# Reading the interface between a minibinder and a Cdc123 homolog

One lysine stands out on our target, the cell division cycle protein 123 homolog from Bdelloidea: it pairs with two acidic side chains of a 64-residue minibinder at once.

Target sequence: MGQVQSSTRNDSVSKSAAKTDNNNTVTKLYEHQLLKRCEHIHFDVEAWYKILQCQTFYTEFIPISPSIAQAFVNYYQTRYNSKKLLNLNDLELIQSIQYHPKDGNPLNSQALIQLYHQELNRLQAKYLNECDSIEGKANMELIAYCYAQFHCLKVANEFEALNLILTSERIFIDLLRALDCQQVQNNKDINTNNIKLHDWSNNIIIREWNSLLDPSMEFRCFVYQSKLTAISQYNHYCKFYQLQNDLTIQQIKITIIEYWEQNVKPLLDPFKEEYCNYIIDLGLIENKLSNELECIVIELNPFAQSTGASLFDWKTDVNQLTGQLNEIEIRVRSDYLPNIDEYTKFIFEQSQLSTKDNLLLGDDDQEPYFTLLNNIHTQLTS

Starting binder: MEKKVFVMIDGSEEELFDALKELKDNEASLEEKEKVFEKHFDVSGVKFLELKEIGNEIYVLIRV

Here is the predicted structure of the unmutated complex.
Amino acid sequence: MGQVQSSTRNDSVSKSAAKTDNNNTVTKLYEHQLLKRCEHIHFDVEAWYKILQCQTFYTEFIPISPSIAQAFVNYYQTRYNSKKLLNLNDLELIQSIQYHPKDGNPLNSQALIQLYHQELNRLQAKYLNECDSIEGKANMELIAYCYAQFHCLKVANEFEALNLILTSERIFIDLLRALDCQQVQNNKDINTNNIKLHDWSNNIIIREWNSLLDPSMEFRCFVYQSKLTAISQYNHYCKFYQLQNDLTIQQIKITIIEYWEQNVKPLLDPFKEEYCNYIIDLGLIENKLSNELECIVIELNPFAQSTGASLFDWKTDVNQLTGQLNEIEIRVRSDYLPNIDEYTKFIFEQSQLSTKDNLLLGDDDQEPYFTLLNNIHTQLTS
Amino acid sequence: MEKKVFVMIDGSEEELFDALKELKDNEASLEEKEKVFEKHFDVSGVKFLELKEIGNEIYVLIRV
Repeated sequence: MGQVQSSTRNDSVSKSAAKTDNNNTVTKLYEHQLLKRCEHIHFDVEAWYKILQCQTFYTEFIPISPSIAQAFVNYYQTRYNSKKLLNLNDLELIQSIQYHPKDGNPLNSQALIQLYHQELNRLQAKYLNECDSIEGKANMELIAYCYAQFHCLKVANEFEALNLILTSERIFIDLLRALDCQQVQNNKDINTNNIKLHDWSNNIIIREWNSLLDPSMEFRCFVYQSKLTAISQYNHYCKFYQLQNDLTIQQIKITIIEYWEQNVKPLLDPFKEEYCNYIIDLGLIENKLSNELECIVIELNPFAQSTGASLFDWKTDVNQLTGQLNEIEIRVRSDYLPNIDEYTKFIFEQSQLSTKDNLLLGDDDQEPYFTLLNNIHTQLTS
Repeated sequence: MEKKVFVMIDGSEEELFDALKELKDNEASLEEKEKVFEKHFDVSGVKFLELKEIGNEIYVLIRV
């Protein structure tokens, strides 16, 4: 338990007040984190999967202990600081995950770059007229990046899955939060009287890949008081060329409305206390037997500003999102993202598409990560 | 000993989220962002160690 204190103050009343203020600060912030977790726990895949099992991808849950979660966090932190070595216990805990690898390539920046260029070339060949402007070129690059990121999530074996987990900043943050919340729940010095506590439950979640799912055909749908109110293109920064036909959009809208009313609403309505206000992400895919567009549930998210509203705005669209307007509105991006050239450059600077990222570390700076990754791969394949 | 706290901020804390959100021309001082944070949670003595935006969420590592 540490405090930020000036070391030279000897007033015992002042020191006592300062320590009390620091403990109050820690308590308030941890209470905030626990409350947010409690409000959103029923939107974890683990909570709704059994309810929507027939409407979503086949999913496997591989439980991880707090010790394994800590090992993942330690691995990521060691990778960030290339001059430190990973604890051997952490390596052993990572290896204890029961998953049988087959042949496959680890995800890396080279694979993302290759996928990006493949998608960009495909788009340029198909939509030649759309590259005539600076904005059109930037939009096509953004679409190519979107597709490349989507395809990088496909894994063929345990090694590829572990590589995605061990190198993901998002997973690192999620696990760090889960570990912090568990420390708060176990810490007797922190007041949690008004907060519902939850046992540790974290899983590696592996979902069946659907090759028919296209990022341009993902839609974020808003449900308020068990009524569908709004539908947005999910990947909302991109102007997708196939979404620029009004008849197509009306067909998508009708398909989504009918699917939700027939297949989702009846399953969730018995659980209205948890699931009357939510955001549901749907993919539209072609059924091979019927040649009809069908919906599949991707995930559920809280109906709250913590969830992105895509092409809607929580401040200016509140009446639409809460169903006070008498129609369901569907939005797709019909104009290029404002300042898209600057945004695309920013995304490339934050991604591994920059040539600087390919040359950032020398062999010595990368050797601990390379050795650890080889050791994990070797042990999983032996 | 210092205490470090990891906090997630999203759009439900609208004023704080907007103040912490990074811009291309981010000229706001770190001290100004710390003051908005302190006001929101009614706390004091906060120093930001790390700030990271991921999706619609901002993660802050704080020294108290």

That lysine is K36. The binder's first strand lies against target V26, L29 and Y30 on one helix and I173, L176 and R177 on another. All structures and changes in binding here are computed, not measured.

## K3R/S12Y

Binder K3 hydrogen-bonds to target N23 and rests on V26, while binder S12 only grazes target K36, Q305 and S306. Should we expect K3R/S12Y to keep, gain or lose binding?

Prediction: It loses a great deal. The candidate cannot be placed reliably on the target, so no contacts explain the loss.

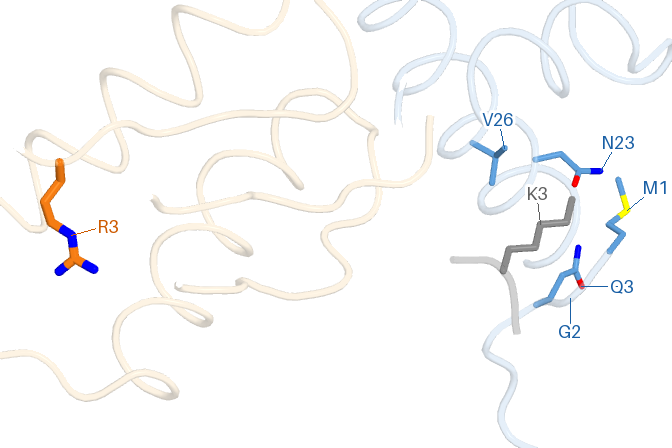
K3R laid onto the earlier pose, with the old side chain gray, the new one orange, and target residues, including N23 and V26, blue. The close-ups each come from a single predicted structure, whose polar contacts are dashed; the text counts only contacts that most of the models share.

## V5I/S12D/L61F

Binder V5 nestles against target V26, L29 and Y30. Binder S12 is peripheral, and L61 makes no lasting contact. Is it true that V5I/S12D/L61F binds more poorly than the starting design?

Prediction: Yes, far more poorly, with no dependable pose. Isoleucine may crowd a site that fits valine, but this candidate cannot separate the mutations.

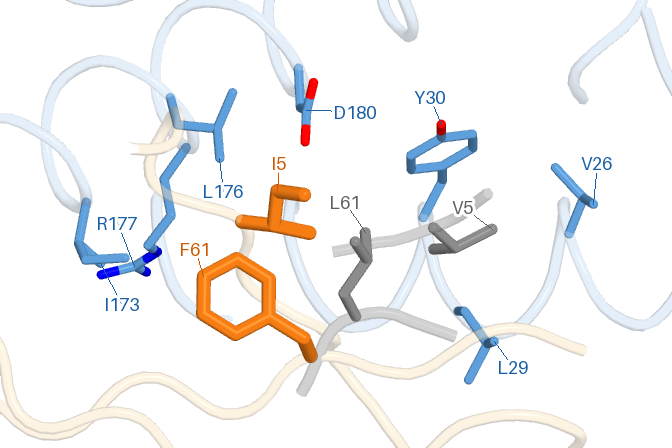
V5I and L61F laid onto the earlier pose, near target V26, L29, Y30 and I173.

## F6I/S12D/I54F

Binder F6, in the first strand, touches target I173 and L176. Binder I54, in the second, touches target E169, and binder S12 sits at the rim. Could F6I/S12D/I54F cost some grip?

Prediction: No, the grip tightens, and this becomes the best design so far. In a shifted pose, I6 meets target L176 and R177, F54 spreads across target E169, R170 and I173, and D12 forms a salt bridge with target K36, though near the like-charged E39. Binder S44 gains a backbone hydrogen bond to target T25, while K3 loses its bond to target N23. The ring's broader coverage plausibly helps, but the credit belongs to the set.

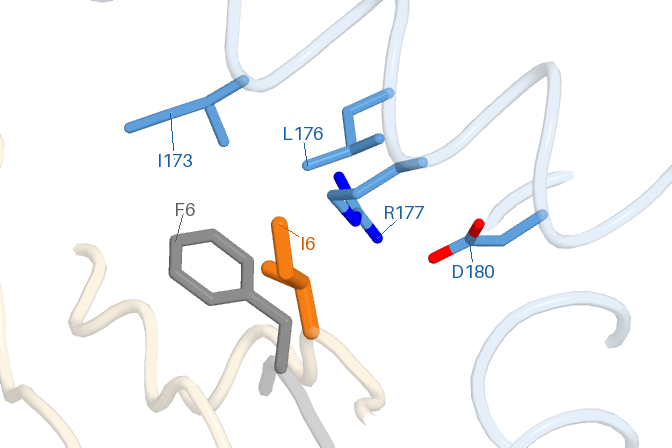
F6I beside target I173, L176, R177 and D180.

## K33M/L61F

Neither binder K33, in the second helix, nor L61, in the third strand, steadily touches the target. We need binding at least as good as the best design so far. Does K33M/L61F clear that bar?

Prediction: Yes, and surpasses it, so both mutations are carried forward. The pose shifts and F61 reaches target I173, while M33 stays out of contact. A ring covering that nonpolar side chain is a likely benefit, though M33 could act indirectly. L61F also appears in a losing candidate above, so its company evidently matters.

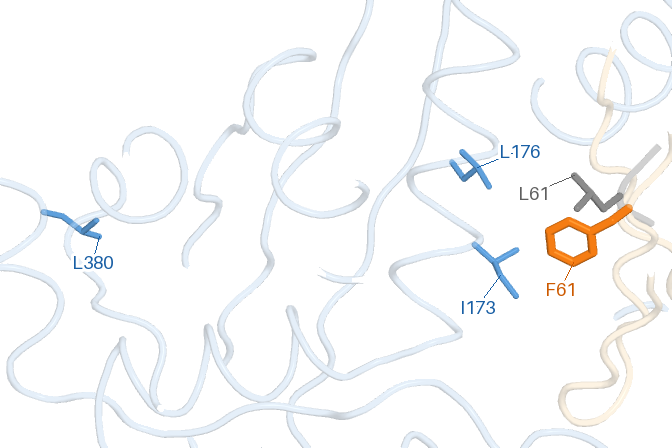
L61F with target I173, L176 and L380.

## E14Y/G55A/Y59M

Binder E14 forms a salt bridge with target K315. Binder Y59 hydrogen-bonds to target R170 and lies against I173 and R177, while binder G55 sits in a loop without steady contact. What should E14Y/G55A/Y59M do to binding?

Prediction: Weaken it greatly, leaving no trustworthy pose. Removing both a charge pair and a hydrogen-bonding ring is a plausible cause.

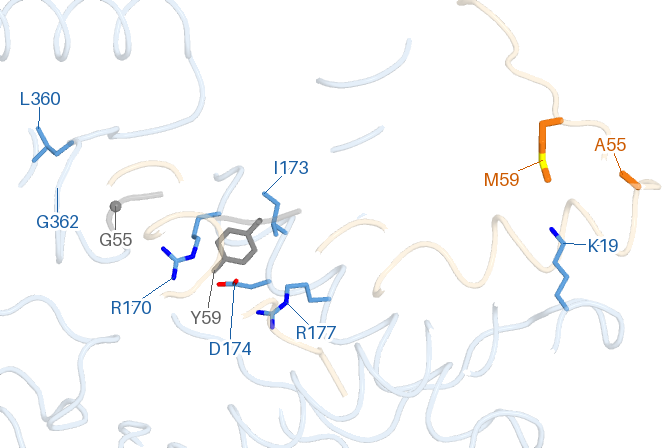
Y59M and G55A laid onto the earlier pose, near target R170, I173 and R177.

## G55L/Y59D

Again we start from the binder's free G55 and from Y59, which spans target R170, I173 and R177. A colleague suspects that G55L/Y59D binds more poorly than the best design so far. Do you agree?

Prediction: The suspicion holds, by a wide margin, and no pose is convincing. Aspartate might seem suited to arginines, but it cannot cover I173 as a ring does. Both candidates that replace Y59 also replace G55, however, so the loop's need for glycine is another possible explanation.

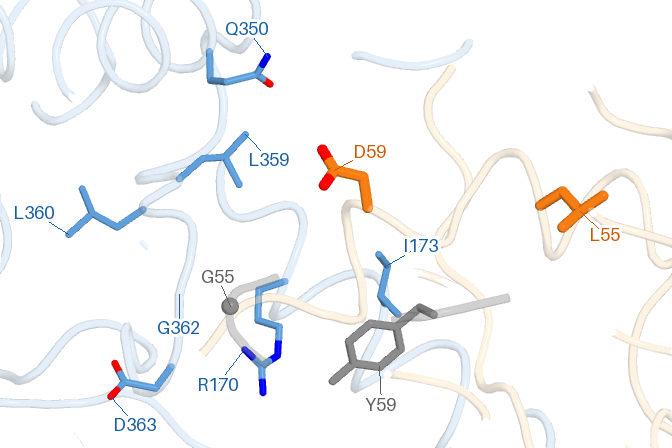
Y59D and G55L laid onto the earlier pose, near target R170 and I173.

## M8A/V43T

Binder M8 makes backbone hydrogen bonds to target Q33 and K36 and leans on K36. Binder V43, in a loop, touches target T25 and K28. Could M8A/V43T loosen the hold?

Prediction: Yes, severely. The pose shifts, and A8 keeps only the backbone bond to target K36. T43 gains a hydrogen bond to target T25 but leaves K28, and binder V5 slips off target V26. The new polar bond apparently cannot repay the lost packing.

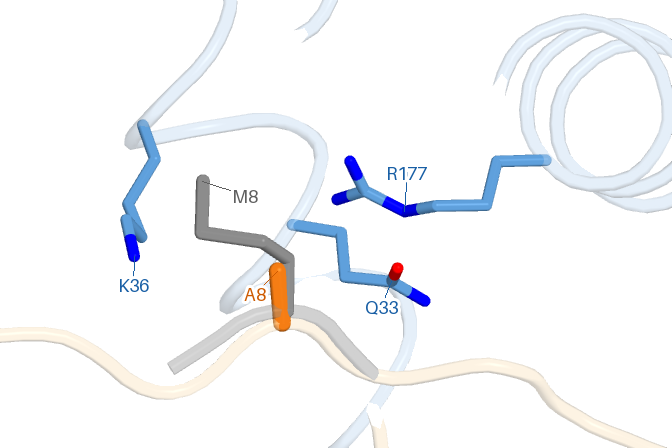
M8A beside target Q33, K36 and R177.

## K3Y/E13K/E14L

Binder K3 rests on target V26, E13 engages target H32 and K36, and E14 pairs with target K315. Is K3Y/E13K/E14L at least a match for the best design so far?

Prediction: No, it falls far short. The binder adopts a different pose, with Y3 on target L88, K13 by target T78, N81 and S82, and L14 without a partner. Losing two acids that face lysines, one through charge reversal, probably undermines the original site.

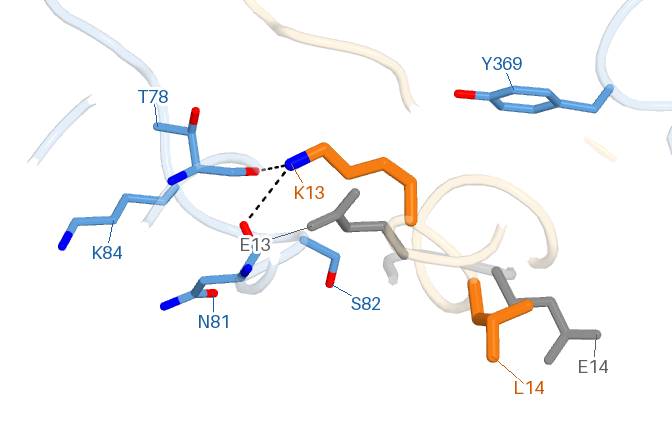
E13K and E14L near target T78, N81 and S82, with the old binder laid onto the new pose.

## M8R/F41L

Binder M8 holds target Q33 and K36, while F41, in the binder's second helix, covers target L29 and H32. Will M8R/F41L keep, gain or lose binding?

Prediction: It loses binding. R8 retains the backbone bond to target Q33 but leaves K36 and lies near R170 and R177, where repulsion is likely. The smaller L41 keeps target H32 but gives up L29. Either change could be responsible.

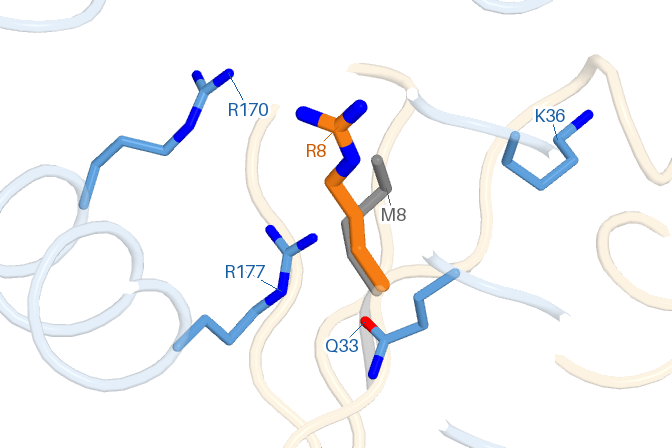
M8R among target Q33, K36, R170 and R177.

## I6L/M8L

Binder I6 lies against target L176 and R177, and M8 against target K36. Is it true that even the conservative I6L/M8L binds more poorly?

Prediction: Yes, binding weakens. L6 keeps its packing and adds a backbone bond to target D180. L8 reaches target R177 but loses the backbone bond to K36. Binder K4 gains a backbone bond to target Y30, and F61 reaches target L176. With such gains, the contacts do not readily explain the result.

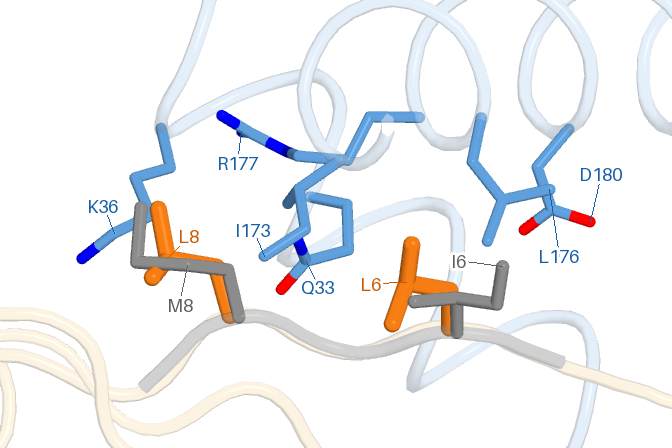
I6L and M8L with target Q33, K36, L176, R177 and D180.

## I6R/K47E/R63E

Binder I6 touches target L176 and R177, whereas the binder's strand residues K47 and R63 have no regular partner. Might I6R/K47E/R63E give up some grip?

Prediction: Yes, the grip loosens. R6 keeps target L176 and forms a salt bridge with D180, but leaves R177. E47 merely brushes target Q5, and E63 stays free. As the pose shifts, binder K52 loses its packing against target E169, and F61 leaves target I173. Those losses may outweigh the new charge pair.

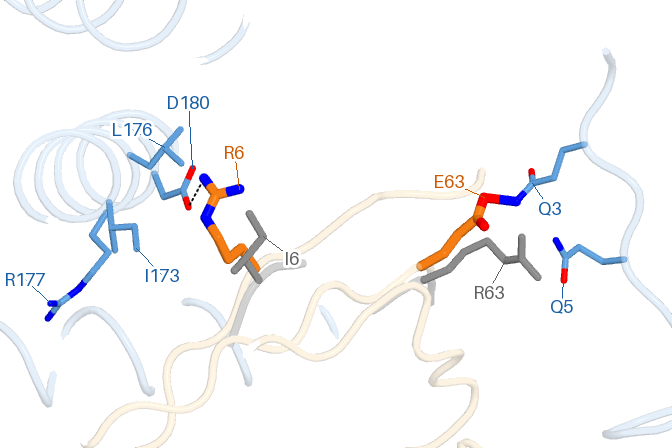
I6R and R63E with target L176, R177 and D180.

## D10L/F41Y/V64A

Binder D10 pairs with target K36 and touches S306. Binder F41 covers target L29 and H32, and the terminal V64 meets target N22, T25 and V26. Does D10L/F41Y/V64A measure up to the best design so far?

Prediction: No, it is far weaker, and its placement is uncertain. Deleting a salt bridge, adding a hydroxyl beside a leucine and trimming a nonpolar contact could each contribute.

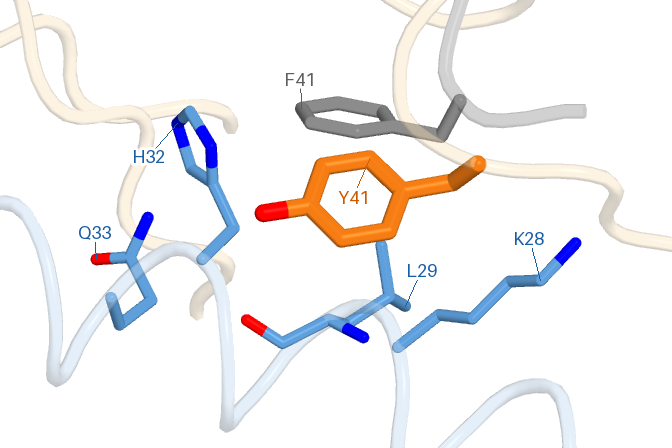
F41Y laid onto the earlier pose, near target K28, L29, H32 and Q33.

## K4I/I6V/F37V

Binder K4 skims target Y30 and D180, I6 meets target L176 and R177, and F37, in the binder's second helix, rests on target L29. Would you expect K4I/I6V/F37V to preserve, raise or lower binding?

Prediction: Lower it sharply. I4 and V6 keep their predecessors' partners, but V37 no longer reaches target L29. That makes the missing ring the leading suspect, although it is not tested alone.

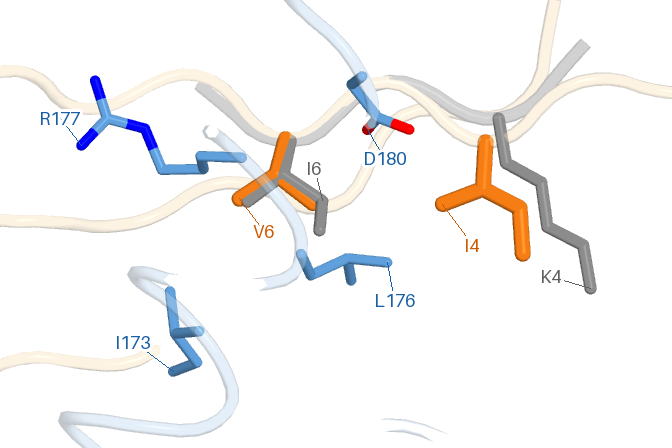
I6V and K4I near target I173, L176, R177 and D180.

## What this target wants

The best design overall carries F6I/S12D/K33M/I54F/L61F. It is predicted to bind far better than the start, with a confidently modelled interface.

Final sequence: MEKKVIVMIDGDEEELFDALKELKDNEASLEEMEKVFEKHFDVSGVKFLELKEFGNEIYVFIRV

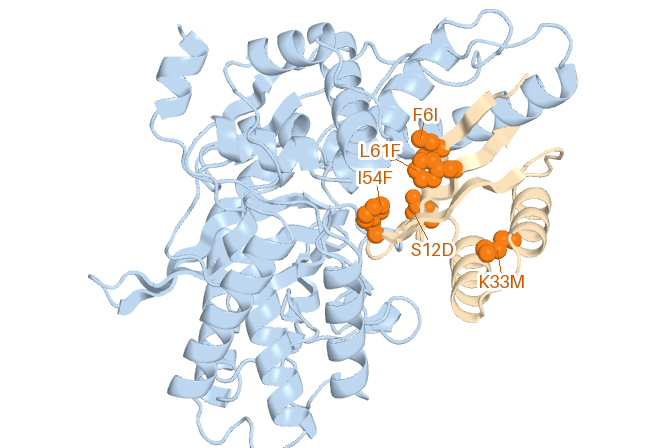
The final complex, with the target pale blue, the binder pale orange, and side chains that differ from the start as orange spheres.

The predictions favor nonpolar cover on both target helices. Binder V5, V7, F37 and F41 gather around target L29, with binder V43 and V64 by target T25. Aromatic rings at binder positions 54, 59 and 61 surround target I173. In the binder's first strand, isoleucine at 6 and methionine at 8 belong to the best combination tried.

Around this core, they favor complementary charges: binder D10 and E13 facing target K36, E14 facing target K315, D42 facing target K28, K52 facing target E169, and E57 facing target R170. Binder D12 is retained, but its salt bridge is absent from the final model.

They disfavor shrinking the side chains on target L29, removing acids that face target lysines, placing arginine at binder position 6 or 8, and replacing binder G55 and Y59 together. Since every candidate combines mutations, each preference remains an inference.